# Designing a minibinder for bleomycin resistance protein

The target is a bacterial bleomycin resistance protein.

Target sequence: MDLTIDDANHAARVLRDQLPDSDLTHAEALEIVARQLGFPDWTTASAGLPSPVGMNAHVGMGAPVPVLRSFDEARAREFYVDYLHFSVEWEHRFEDAASPLYLRLRRDQFVLDLSEHHGDGTPGSTVWVPVSDVAALHEELRATGYGRINPGIDADSPGGPTLEVVDPFANTIRFCQAGG

Starting binder: MAKIDYKGSEIYIEEIDEDALTALSHPFIDGKGLSDEEVKELLEEKAEEFLPVILEYIEENGLNFELDESRIPKVAYRKGNNIDAFILMYFKRK

Predicted complex (target, then binder):
């Protein structure tokens, strides 16, 4: 059996689904999965589990997936899907429409999760994201017309020209054209 | 975590940990035609209006927090048919 880190993350999501009345965070679910696999904790398990990505066999870390705090589904979808043009890769509620929503969003190689679950994230988090063409992103966002939120490009940012957006939950995404 | 509906505005109060609490507010603003300076002034007024509401919740629930005056509230808005904005205020353990 080729159990991978992706499989462990999937098992953590299934565990949370099977315990709909729990306040179990994704991190806490991973700790449980790690123990079920015979590791003392997730840090140890993640070091010992193979990645499904065809990288060097030592430690195959993939791209990070930030988990950001969300308080409202409609505002989240308007900002991330309609404005930033993310696709919903995966979504989950445990029991009904009143249960907290968990979204996995993707655009290109950028994956992020939005969680309405208490404890999965802190309001006002910041994520730094490399992009190949920040000017093209800037023009795309202007063309979408998301009201007053037409951020400019800060050419003086460390690491390169940066475009910063702020979501309805005070989370910040800094899109930086590294080396540009 | 609590949600307060206050005169059409939504205030989300969340204990981050034993030492920190945040309040994220979405003020109700019927302000078609406002300038950027007018919106900013109005958001400052809304923050002042919401602060006692948040503090009353904190006291009524036995939470030992006070406004963290070392941290400036985070504010952003967009103008469309209405003003869509948030105000994030920070609280620390007393």

All structures and binding outcomes here are computed predictions, not measurements.

## Y12->V

Binder Y12, on strand 2, rests against target F71. If Y12->V is tested, it should come out behind the starting design, our first working design. Valine still reaches F71, but probably covers the ring less well than tyrosine.

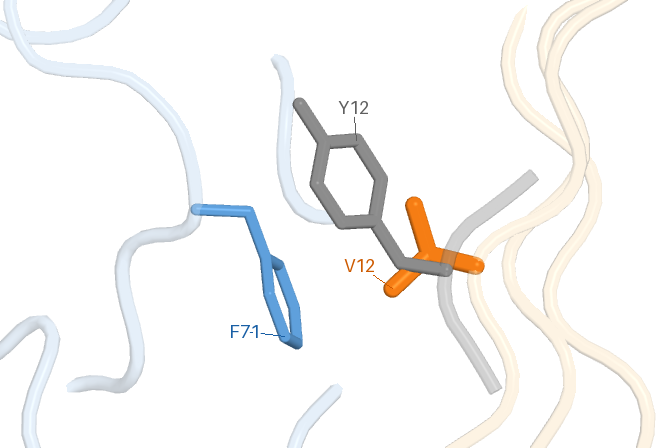
Y12->V beside target F71, with the old side chain gray, the new one orange and target residues blue. These views use one predicted model apiece and draw its polar contacts as dashes; the text counts only contacts that most of the models share.

## E14->R

On the same strand, binder E14 forms a salt bridge with target R69, touches F71 and hydrogen-bonds to H118. The E14->R mutant is predicted to be a worse binder than the working design. It finds no reliable docking position, plausibly because arginine meets R69 with a like charge.

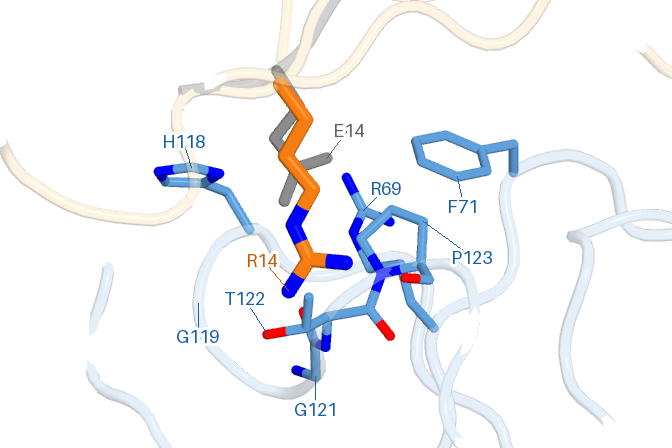
E14->R laid onto the earlier pose, near target R69, F71 and H118.

## P73->K

Binder P73, on strand 5, makes no lasting contact with the target. Compared with the working design, P73->K is predicted to enhance affinity greatly, and we keep it.

The pose shifts, and K73 takes over its neighbor K74's hydrogen bonds to target T172 and the A170 backbone. Binder D36 and V39 now meet target I149, and binder V75 meets R148. Lysine can donate hydrogen bonds where proline cannot, which may let the whole strand settle differently.

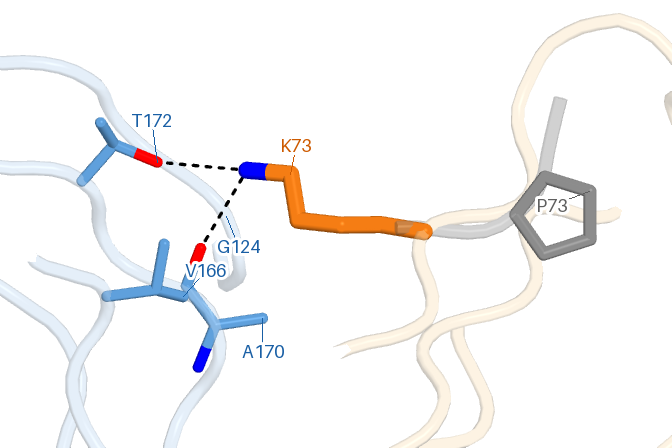
P73->K with the old binder laid onto the new pose, near target G124, V166, A170 and T172.

## K79->E

Further along strand 5, binder K79 pairs with target E78 and leans on Y146. If tested, K79->E should fall far behind the working design. Both contacts go, and the likely cause is that a salt bridge gives way to neighboring negative charges.

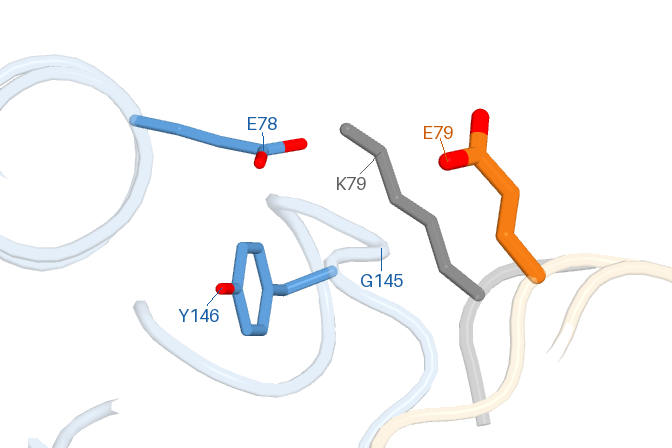
K79->E near target E78, G145 and Y146.

## Y77->I

Binder Y77, also on strand 5, nestles among target F79, Y146, G147, R148 and V166, hydrogen-bonding to the V166 backbone. The Y77->I mutant is modelled as a much worse binder than the working design. Isoleucine retains only Y146, apparently too short to fill the site, and it has no hydroxyl to offer.

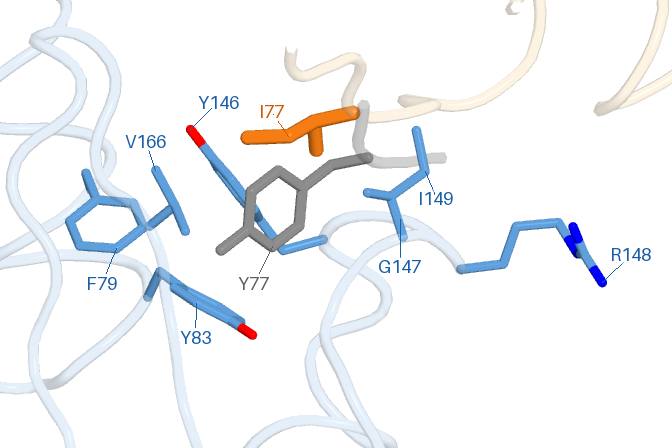
Y77->I among target F79, Y83, Y146, R148 and V166.

## I83->Q

Binder I83, on strand 6, just grazes target I149. Relative to the working design, I83->Q is predicted to reduce affinity sharply. Glutamine brushes R148 instead, while binder D36 and V39 come off target I149. So slight a direct contact hardly explains the loss; perhaps isoleucine supports the binder's own fold.

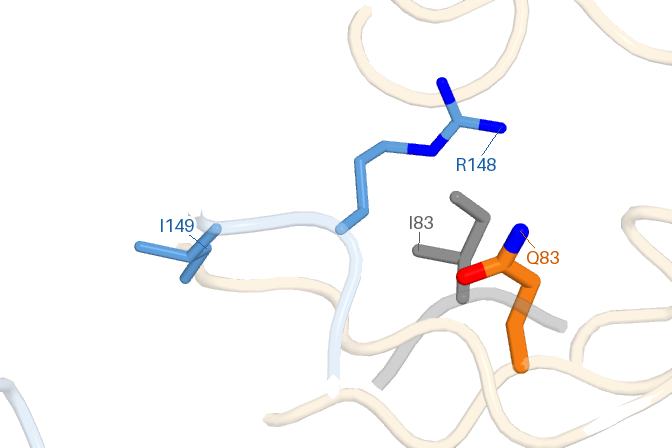
I83->Q near target R148 and I149.

## L24->M

On strand 3, binder L24 sits against target F71 and F169. In a test, L24->M should finish well behind the working design. Methionine keeps both partners and adds A170, so the contacts do not account for the result.

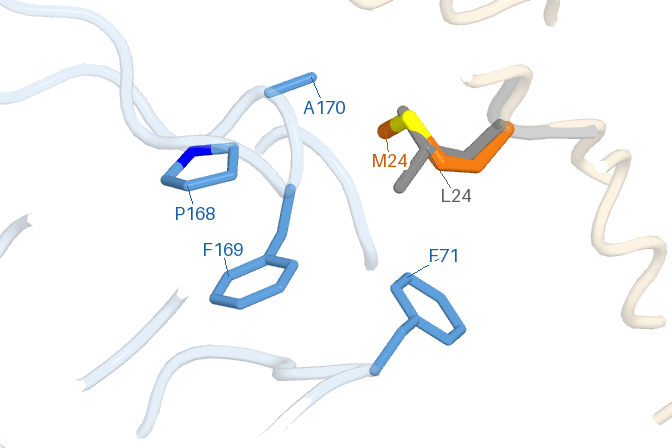
L24->M beside target F71, F169 and A170.

## R78->L

Binder R78, on strand 5, makes a backbone-to-backbone hydrogen bond with target G147 and lies against I149. We expect the R78->L mutant to bind far worse than the working design. Leucine touches R148 instead. The G147 bond disappears, as does the backbone bond between binder A76 and target I149, suggesting that the strand's pairing with this loop loosens.

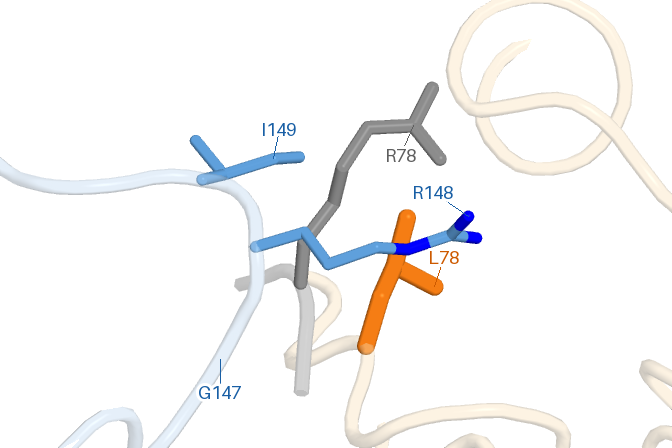
R78->L beside target G147, R148 and I149.

## R78->Y

This swap puts an aromatic ring in place of the same binder arginine, against target G147 and I149. R78->Y is predicted to lower affinity relative to the working design. Tyrosine preserves both contacts, perhaps why it costs less than leucine, though binder D84 loses its hydrogen bond to target Y146. Arginine seems to supply something both replacements lack, but the contacts do not show what.

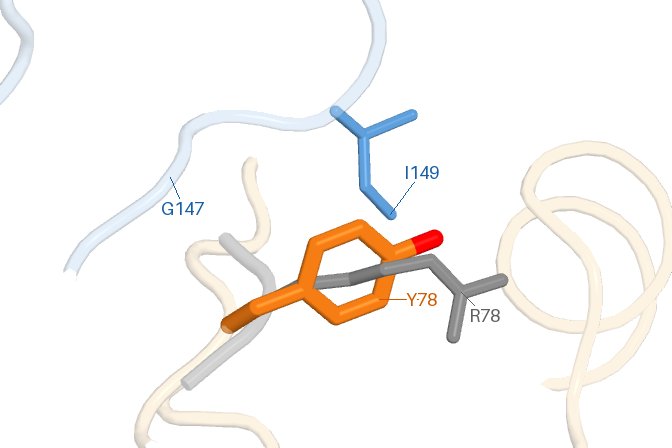
R78->Y beside target G147 and I149.

## V39->R

Binder V39, on helix 1, touches target I149. If tested, V39->R should trail the working design by a wide margin. Arginine still reaches I149, but binder A76 loses its backbone bond to that residue, and binder V75 and K79 slip off target R148 and Y146. A long, charged side chain may crowd strand 5.

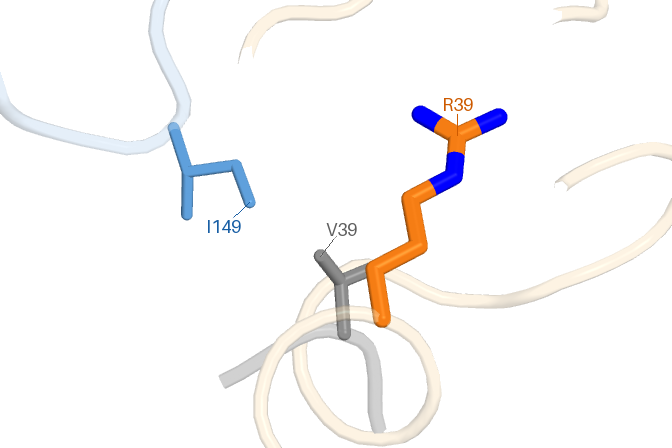
V39->R beside target I149.

## F86->N

Binder F86, on strand 6, covers target V166, D167 and P168. The F86->N mutant is predicted to be a better binder than the working design, and it carries forward. Asparagine stays against P168 and hydrogen-bonds to the D167 backbone, while binder T22 gains contact with target P123. A small amide probably suits this stretch of exposed backbone better than a nonpolar ring.

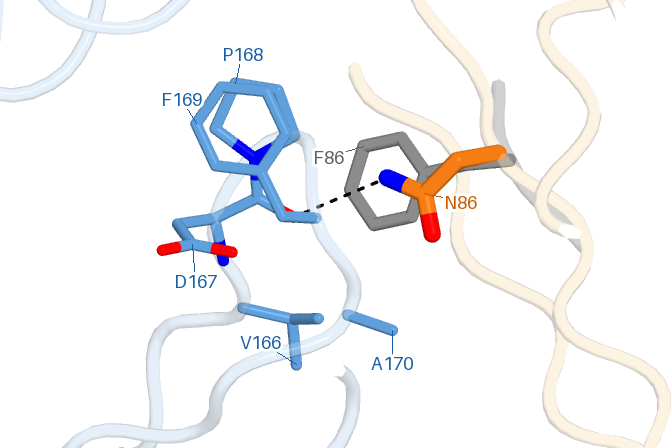
F86->N beside target V166, D167 and P168.

## K79->I

Binder K79 still forms its salt bridge with target E78 and contacts Y146. Against the working design, K79->I is computed to weaken binding greatly. Isoleucine touches target Y83 and Y146, but the bridge is gone and binder Y77 loses target F79. Together with the glutamate mutant, this suggests that the position needs lysine's positive, hydrogen-bonding tip.

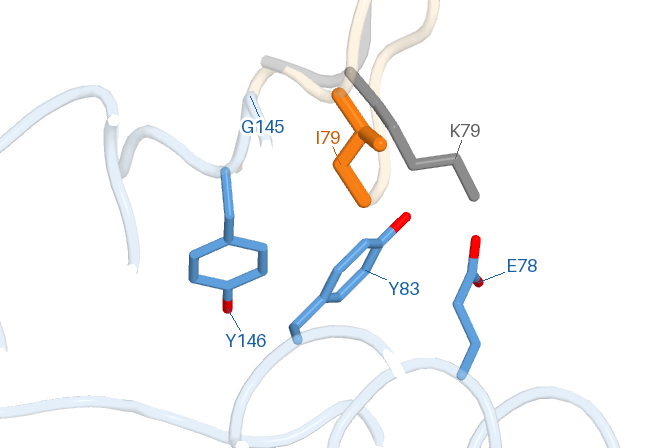
K79->I among target E78, Y83, G145 and Y146.

## K40->E

On helix 1, binder K40 lies against target I149. If K40->E is tested, it should come out ahead of the working design, so the swap stays. Glutamate holds the same contact, and binder K79 picks up target G145. Negative charge might be more welcome near the loop carrying target R148, but no new salt bridge appears, and the contacts leave the gain largely unexplained.

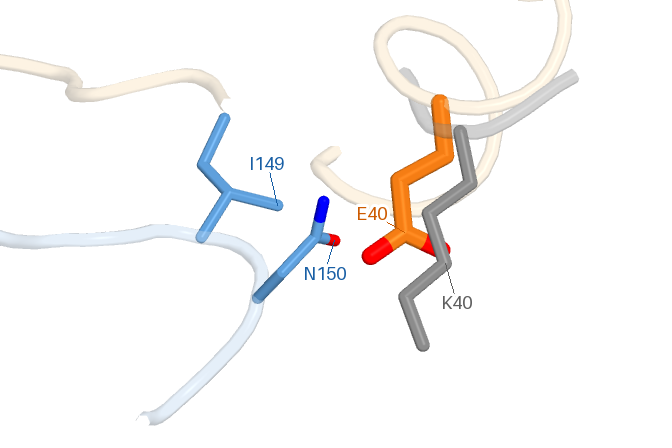
K40->E near target I149 and N150.

## K73->E

In the working design, binder K73 hydrogen-bonds to the backbone of target G124 and A170. The K73->E mutant is expected to be the weaker binder. Glutamate holds no stable contact, probably because a carboxylate cannot donate hydrogen bonds to backbone carbonyls as lysine can.

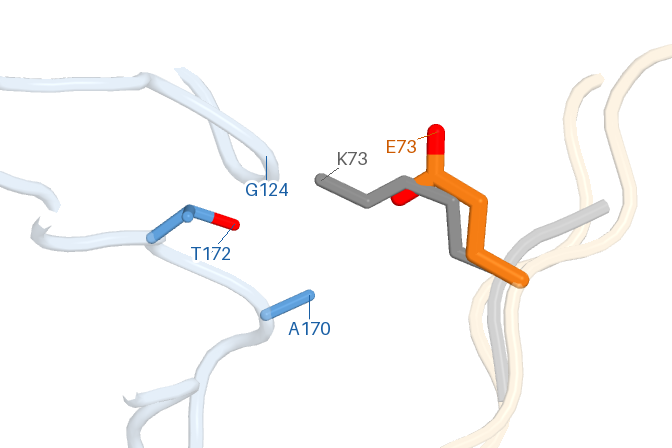
K73->E near target G124, A170 and T172.

## K73->P

This swap restores the original proline at binder position 73, where lysine bonds to target G124 and A170. Compared with the working design, K73->P is predicted to cut affinity severely. No dependable pose emerges. Proline also lacks a donor, which fits the loss, though it does not explain why the starting design could dock with proline here.

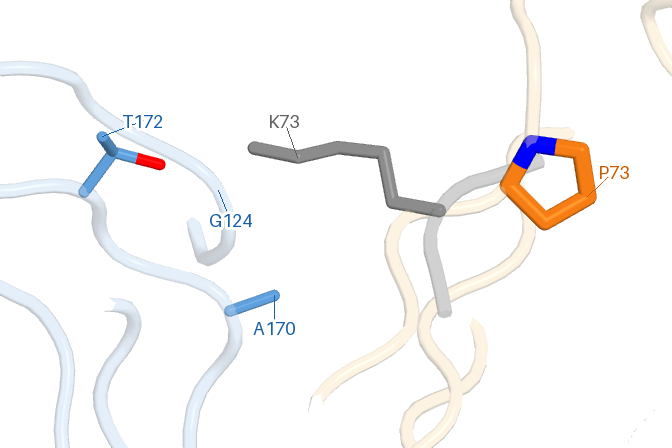
K73->P laid onto the earlier pose, near target G124, A170 and T172.

## The final design

The best design combines P73->K, F86->N and K40->E. It is predicted to bind far better than the starting design, with a confidently modelled interface.

Final binder: MAKIDYKGSEIYIEEIDEDALTALSHPFIDGKGLSDEEVEELLEEKAEEFLPVILEYIEENGLNFELDESRIKKVAYRKGNNIDANILMYFKRK

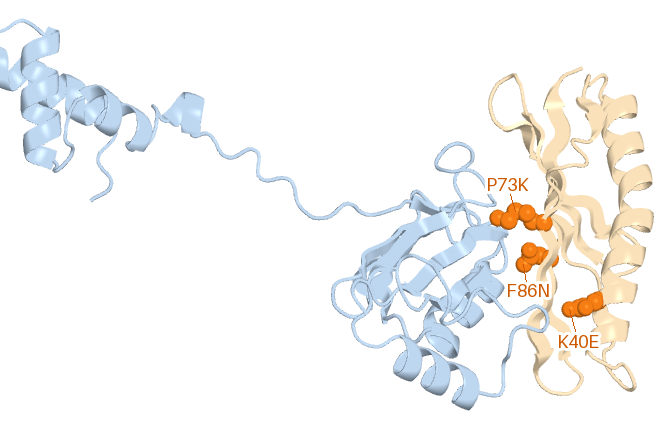
The final complex, target pale blue and binder pale orange, with side chains that differ from the start as orange spheres.

## What this target wants

The predictions favor a binder whose strand 5 runs along target G147 to I149, held by backbone bonds from binder A76 and R78, with arginine preferred at 78. Binder position 77 wants tyrosine's size and hydroxyl to fill the site around target F79, Y146 and V166.

Hydrogen-bond donors are favored facing the target's backbone: binder K73 at G124 and A170, and binder N86 at D167 and P168. Lysine is also preferred at binder 79, although in the final model it bonds to the target T144 backbone rather than pairing with E78.

Around target F71, the models favor binder Y12 and L24, with acidic E14 facing target R69. Near target I149, they prefer compact, nonpolar binder V39 and I83, and glutamate over lysine at 40.

The predictions argue against like charges opposite target R69 or E78, smaller side chains at binder 12 or 77, proline or glutamate at 73, and arginine at 39. Even a conservative swap that adds a contact, like L24->M, can cost a great deal of predicted affinity.